A nanobody against an ABM domain-containing protein

The starting design is a 121-residue nanobody whose three binding loops, CDR1 to CDR3, sit against a helix, loop and strand of an ABM domain-containing protein from Pseudomonadota. Every structure here is predicted and every outcome is inferred from those structures, with nothing measured.

Target: MIAVSARVLLASPQDTERFCELAVGLIEPTRQEPGCTLYAMARDIADDCVVWISEEWDSNAHLDAHLRTDHIAQFLGELANVNIVSMEDKKYEVSSVGHVEMPPATNA

Starting design: QVQLVESGGGLVQAGGSLRLSCAASGRTFIILNMGWFRQAPGKEREFVAVVNWYSDDTDYAHSVKGRFTISRDNAKNTVYLQMNSLKPEDTAVYYCAVKVLPSRPGEFDYWGQGTQVTVSS

The predicted pose of the binder on its target:
Amino acid sequence: MIAVSARVLLASPQDTERFCELAVGLIEPTRQEPGCTLYAMARDIADDCVVWISEEWDSNAHLDAHLRTDHIAQFLGELANVNIVSMEDKKYEVSSVGHVEMPPATNA
Amino acid sequence: QVQLVESGGGLVQAGGSLRLSCAASGRTFIILNMGWFRQAPGKEREFVAVVNWYSDDTDYAHSVKGRFTISRDNAKNTVYLQMNSLKPEDTAVYYCAVKVLPSRPGEFDYWGQGTQVTVSS
């Protein structure tokens, strides 16, 4: 399984709004792609200029196919007028998935 | 960082044609738009043409419409400017420009060093 976390820093709150308006069109088409098990975007609650992207894919091949889709190409074509300061992504090769368990309480 | 290398400039007689090329290279960038600007001696740099990297959308300066054609080859990260029916007023240094991700404020992030085009009458 492949997980992706990306941090998009926009130049202004206005650029963030424009980015989000364009990016909405990616969501449903991407969720319908083979091997997509998670695709979501969220605004950072502490920074009006940051959007986070969270993705999960069955394999690198599925992620590669995603990056070649028409809806990704269309999205990239619309970004020329949006001022993106940085786009930093990380890809994780995941060996296991589980739930977060709360640690036992300490006797403090 | 992105580097742009222009080629194809030279001396040509009025009515002639030239084709300029500009290749983008470097690490960790995605091209969004590429275009051409020009600067004649004693004048300000002016827009010539731009192409969207993911659609067929193009734009041209009024003075070159119908004579110049911009095109792209995404596999080579290269933009071309086909210049037909050249006139002496087209004489200038032609600069390539690119808008990329990650980007900076402004229409274009990186510029080439330019290629000279000289049109003799």

Numbering runs sequentially along each chain, without an antibody scheme. In CDR1, Ile30 rests on target Leu76, and Leu32 on target Leu79 and Ala80. In CDR2, Asn52 hydrogen-bonds to the backbone of target Gly77, while Tyr54 covers target Ala73, Leu76 and Gly77. In CDR3, Leu101 meets target Ile84, Pro102 meets target Ser86, and Ser103 bonds to the target's Ile84 backbone through both its backbone and its side chain.

Each mutant is made from the template, the best nanobody so far, and its swaps carry forward only if it replaces that template.

Does swapping Ile30 to Met and Leu32 to Phe lose or gain affinity?

Result: Predicted affinity falls sharply. The original pair touches target Leu76, Leu79 and Ala80, whereas the mutant cannot be placed reliably. Both replacements are hydrophobic, so shape may matter as well as greasiness.

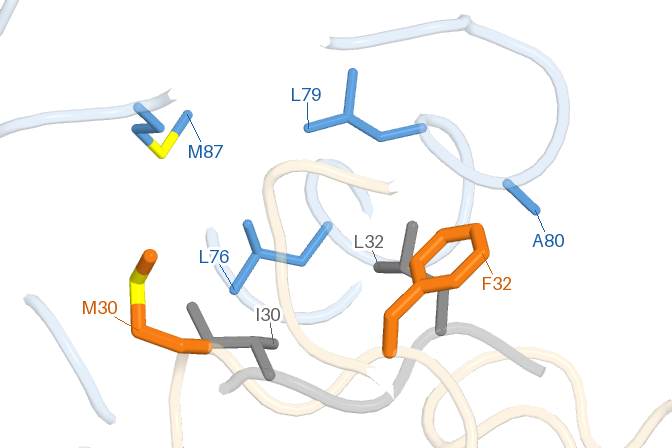
Ile30 to Met and Leu32 to Phe, with old side chains gray, new ones orange, and target Leu76, Leu79 and Ala80 blue. Each close-up shows one of several predicted models, with close polar atoms joined by dashes; a bond that most other predictions lack is treated as absent in the text.

How do Leu32 to Val, Asn52 to Thr and Pro102 to Tyr alter recognition of the target?

Result: Predicted recognition worsens greatly. Contacts with the target's helix and its Ser86 become uncertain. Shorter side chains may fail to reach the helix, and losing proline may loosen CDR3.

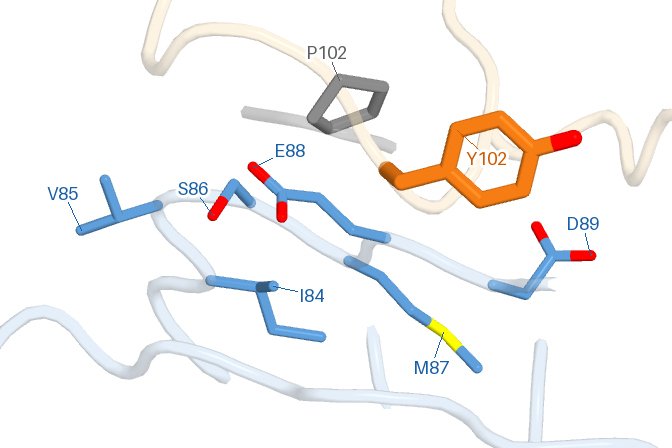
Pro102 to Tyr beside target Ile84 through Asp89.

How does binding shift, if at all, with Leu101 to Ala and Ser103 to Met?

Result: Computed binding shifts far downward, leaving no clear placement. Alanine lacks most of the side chain that touches target Ile84, and methionine lacks serine's bonding hydroxyl. Either loss could matter.

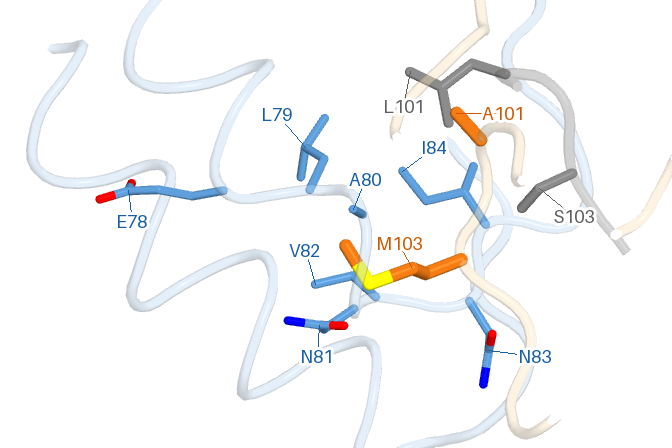
Leu101 to Ala and Ser103 to Met, overlaid on the template's pose near target Glu78 through Ile84.

Is affinity lost or gained with Leu101 to Phe and Pro102 to Gly?

Result: The mutant loses predicted affinity. Its hold on target Ile84 and Ser86 is in doubt, perhaps because the ring fits poorly or glycine makes the loop too flexible.

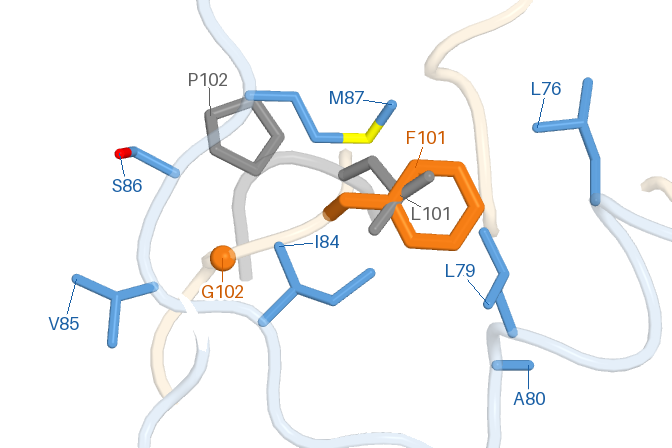
Leu101 to Phe and Pro102 to Gly near target Ile84, Ser86 and Met87.

What do Leu32 to Asn, Asn33 to Pro and Tyr54 to Ile do to recognition?

Result: Modelled recognition is far worse, with no settled arrangement. A hydrophobic side chain and a broad ring both disappear from against the target's helix. Proline may also distort CDR1 where Asn33 grazes target Ala80.

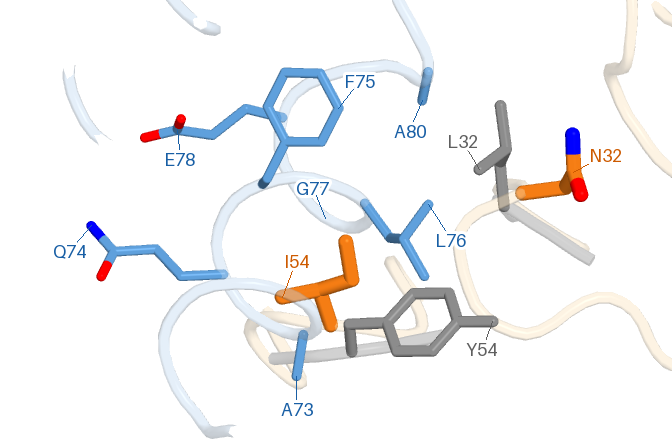
Tyr54 to Ile and Leu32 to Asn, overlaid on the template's pose near target Ala73, Gly77 and Ala80.

Does binding shift with Asn33 to Thr and Tyr54 to Leu?

Result: Predicted binding drops steeply, and the new contacts cannot be trusted. Leucine may cover target Ala73 and Gly77 less well than a flat ring, though the swaps are not tested separately.

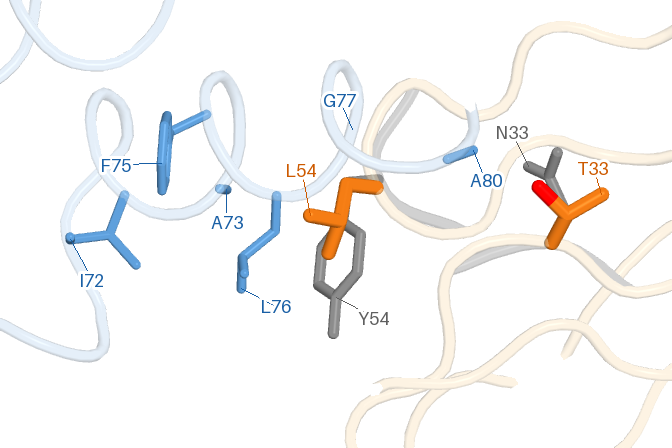
Tyr54 to Leu and Asn33 to Thr, overlaid on the template's pose near target Ala73, Gly77 and Ala80.

Does the mutant with Lys99 to Gln, Ser103 to Gly and Pro105 to Ala lose or gain affinity?

Result: It gains greatly in predicted affinity and becomes the template, with all three swaps kept. Lys99 only brushes target Ala80 and Asn83, whereas Gln99 rests against that alanine and hydrogen-bonds to its backbone. Gly103 gives up serine's side-chain bond but keeps the backbone bond to target Ile84. Where Pro105 skims target Asn83, Ala105 bonds to it through its own backbone and also lies against target Asn81.

Unlike proline, alanine has a backbone NH to donate, and glycine permits turns that other residues resist. The swaps may together let CDR3 settle closer, but none can take the credit alone.

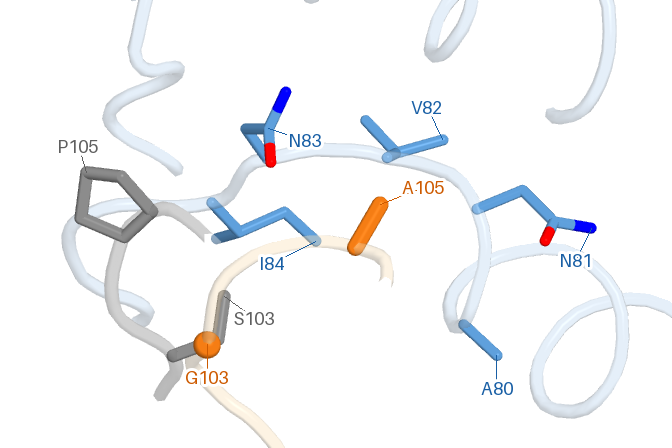
Ser103 to Gly and Pro105 to Ala beside target Ala80 through Ile84.

How do Leu101 to Phe and Gly103 to Arg alter recognition?

Result: Predicted recognition worsens greatly, and no dependable fit emerges. In the new template, Leu101 nestles against target Leu79 and Met87 while Gly103 bonds to target Ile84. Larger side chains may crowd this close approach.

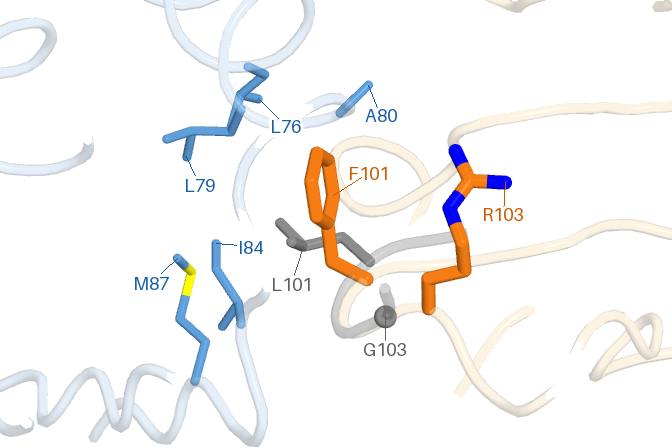
Leu101 to Phe and Gly103 to Arg near target Leu79, Ile84 and Met87.

Which way, if any, does binding move with Tyr54 to His and Gly103 to Asn?

Result: Computed binding moves far downward, with the placement unresolved. Histidine offers the target's helix a smaller, more polar ring, and asparagine may hinder the backbone pairing with target Ile84.

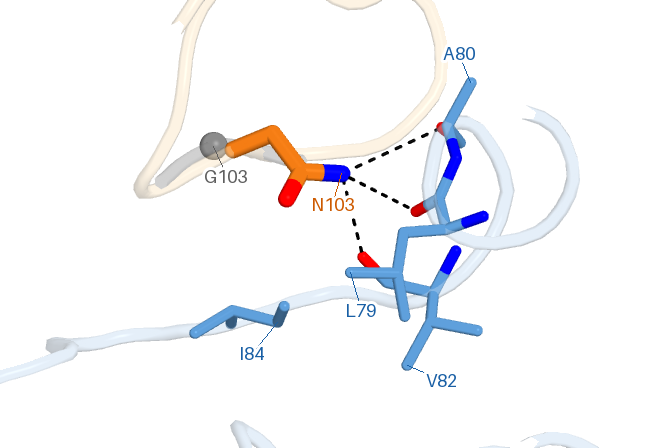
Gly103 to Asn near target Val82 and Ile84.

Do Asp56 to Pro and Arg104 to Pro cost or add affinity?

Result: They cost a great deal of predicted affinity and leave the complex ill-defined. Asp56 has no steady partner and Arg104 only grazes target Asn83, so contacts do not explain this. Proline may force unsuitable loop shapes.

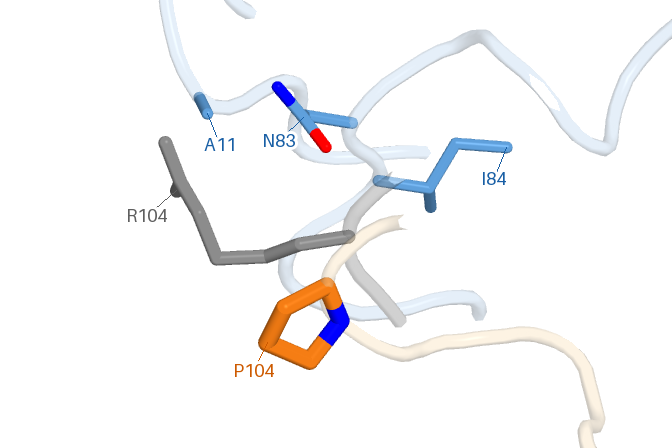
Arg104 to Pro near target Ala11, Asn83 and Ile84.

How does recognition respond to Asn52 to Leu and Tyr54 to Phe?

Result: Modelled recognition worsens. Phe54 still covers target Ala73, Leu76 and Gly77, but Leu52 loses the hydrogen bond to target Gly77 and finds no lasting contact. That bond is a likely cause, although tyrosine's missing hydroxyl could contribute.

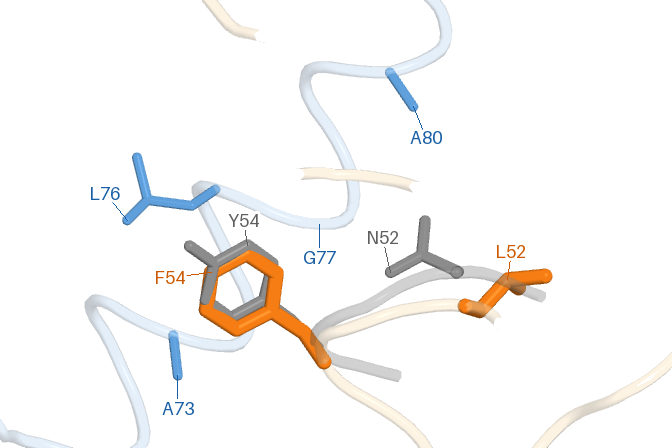
Asn52 to Leu and Tyr54 to Phe beside target Ala73, Leu76 and Gly77.

How does binding shift with Asn52 to Gln, Ala105 to Pro and Asp109 to Asn?

Result: Predicted binding shifts far downward. Gln52 keeps an amide yet loses target Gly77, suggesting that length matters. Pro105 touches target Asn81, Val82 and Asn83 but lacks alanine's backbone bond, and position 109 has no steady contact either way. Elsewhere, Tyr54 stops packing against target Gly77, and Gln99 against target Ala80.

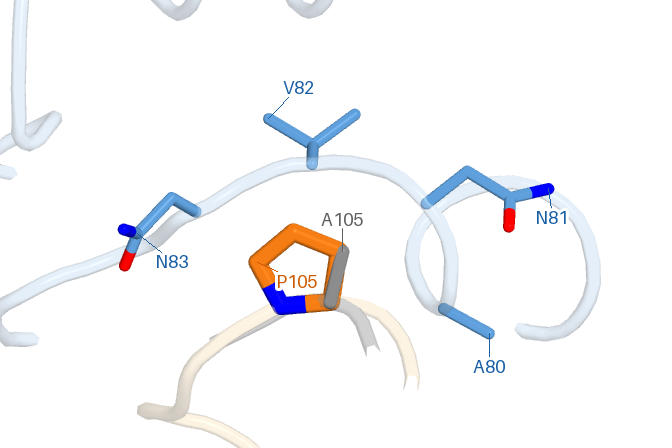
Ala105 to Pro beside target Ala80 through Asn83.

Is affinity gained or lost with Leu101 to Val, Pro102 to Tyr and Ala105 to Met?

Result: Much predicted affinity is lost, and the mutant has no convincing position. Valine may fall short of target Leu79 and Met87. Tyrosine may disrupt proline's fit on target Ile84 and Ser86, and methionine may crowd target Asn81.

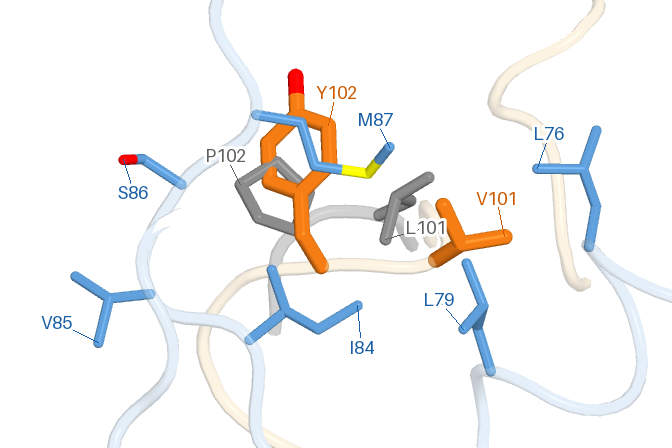
Leu101 to Val and Pro102 to Tyr near target Leu79, Ile84, Ser86 and Met87.

How do Tyr54 to Gly, Gln99 to Asp and Ala105 to Tyr affect recognition?

Result: Computed recognition is much poorer, with no reliable interface. Glycine removes the ring from the target's helix, aspartate cannot donate glutamine's hydrogen bond to target Ala80, and tyrosine may be too bulky beside target Asn81.

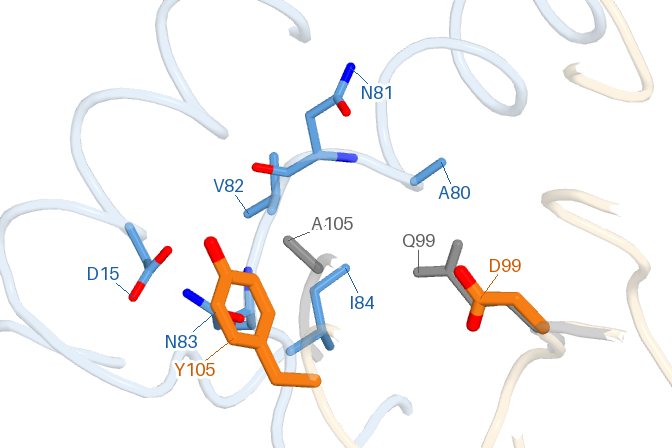
Gln99 to Asp and Ala105 to Tyr, overlaid on the template's pose near target Ala80 through Ile84.

Does binding move with Leu32 to Val, Asn52 to Ile and Gly103 to Ser?

Result: Predicted binding falls a long way, and the placement is doubtful. Isoleucine cannot make the side-chain bond to target Gly77, and valine may miss target Ala80. Serine pairs with target Ile84 in the starting design, so its role here is unclear.

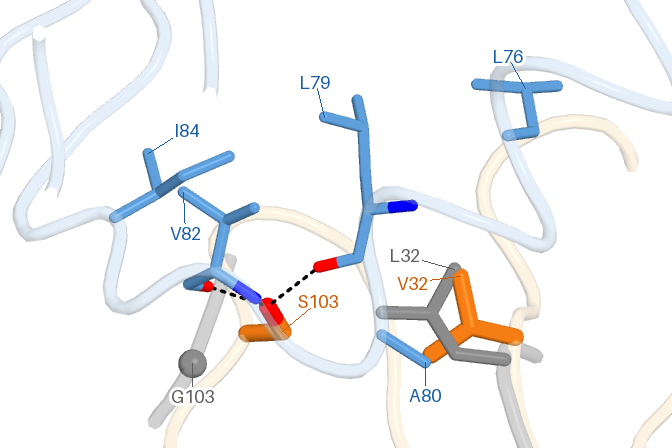
Leu32 to Val and Gly103 to Ser near target Leu79, Ala80 and Ile84.

Does swapping Tyr54 to Leu, Leu101 to Ile and Arg104 to Tyr lose or gain affinity?

Result: Expected affinity drops heavily, with no trustworthy contacts. The ring on the target's helix is gone, and isoleucine's earlier branch may suit target Leu79 and Met87 poorly. Arg104's faint contact with target Asn83 explains little.

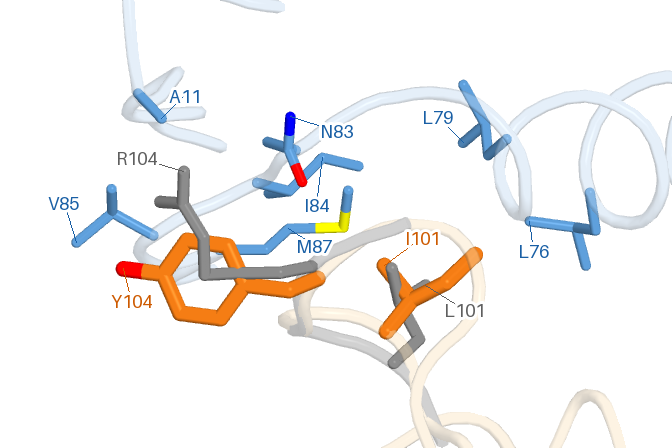
Leu101 to Ile and Arg104 to Tyr near target Leu79, Asn83 and Met87.

What happens to recognition with Tyr54 to Trp, Leu101 to Arg and Arg104 to Asn?

Result: Predicted recognition worsens severely, and the nanobody's position is uncertain. Arginine brings charge to where leucine meets the target's hydrophobic Leu79 and Met87, a plausible penalty. Tryptophan may also be oversized for tyrosine's place on the helix.

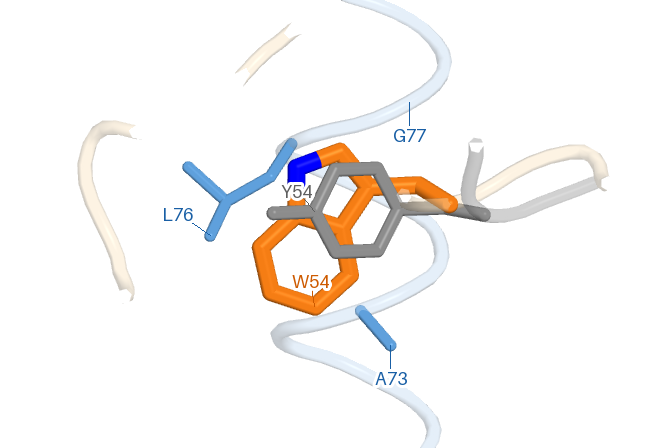
Tyr54 to Trp beside target Ala73, Leu76 and Gly77.

How does binding shift, if at all, with Tyr54 to Trp, Gly103 to Asn and Arg104 to Trp?

Result: Modelled binding shifts far downward, without a well-defined complex. Added bulk may obstruct the fit at the target's helix or at its Asn83 and Ile84.

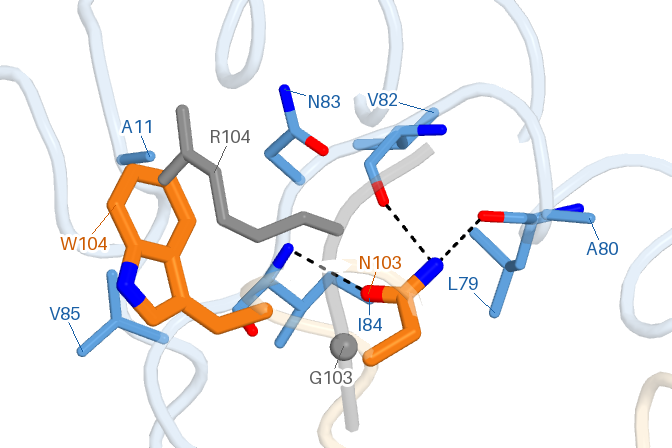
Gly103 to Asn and Arg104 to Trp near target Val82 through Val85.

Is affinity lost or gained with Asn33 to Arg and Trp53 to Met?

Result: The mutant gains predicted affinity and becomes the template. Asn33 hardly reaches target Ala80, whereas the longer Arg33 lies against it. Neither Trp53 nor Met53 holds a steady target contact. The added packing may explain the gain, but an indirect effect of Met53 cannot be excluded.

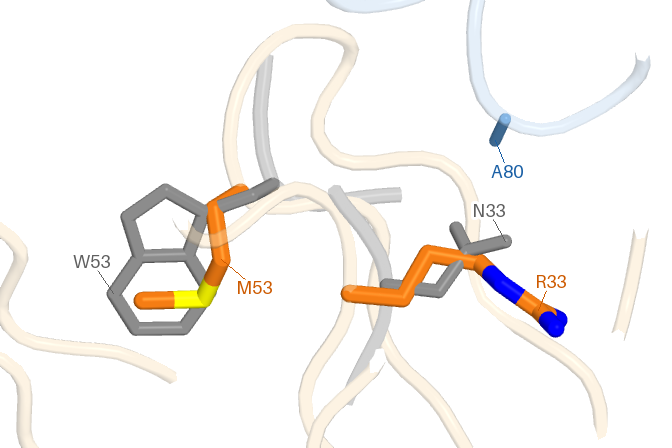
Asn33 to Arg and Trp53 to Met with target Ala80.

This last template is the best design overall: QVQLVESGGGLVQAGGSLRLSCAASGRTFIILRMGWFRQAPGKEREFVAVVNMYSDDTDYAHSVKGRFTISRDNAKNTVYLQMNSLKPEDTAVYYCAVQVLPGRAGEFDYWGQGTQVTVSS

It carries Asn33 to Arg, Trp53 to Met, Lys99 to Gln, Ser103 to Gly and Pro105 to Ala. Its predicted binding is far better than the starting design's, with moderate confidence in the interface. The unchanged Gly106 also makes a backbone bond with target Ala80.

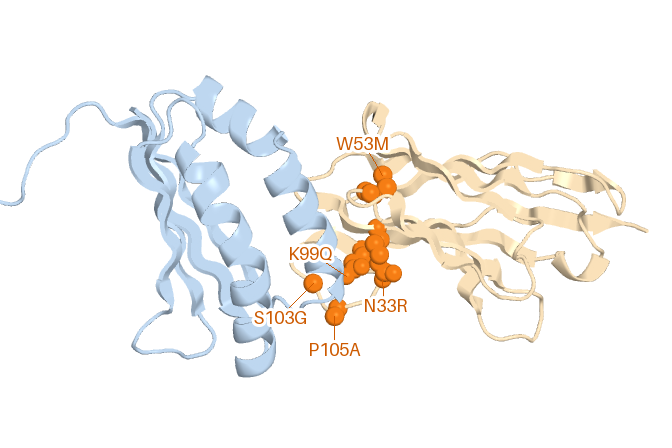
The final complex, with the target pale blue, the binder pale orange and side chains that differ from the start as orange spheres.

What does this target want from a binder?

The predictions favor close packing and hydrogen bonds to the target's backbone. Along its helix, they favor leucine at binder position 32, a short amide at 52 for target Gly77 and a flat tyrosine ring at 54. Around target Ala80, they favor the reach of Arg33 and the hydrogen-bond donor of Gln99. Toward the target's loop and strand, they favor hydrophobic Leu101, rigid Pro102, and small Gly103 and Ala105, whose backbones bond to target Ile84 and Asn83 respectively.

They disfavor replacing the binder's Asn52, removing or enlarging the ring at 54, reshaping the leucines at 32 and 101, adding bulk at 103 or 105, and placing proline at 104 or 105. Because every mutant combines swaps, these single-position preferences remain inferences.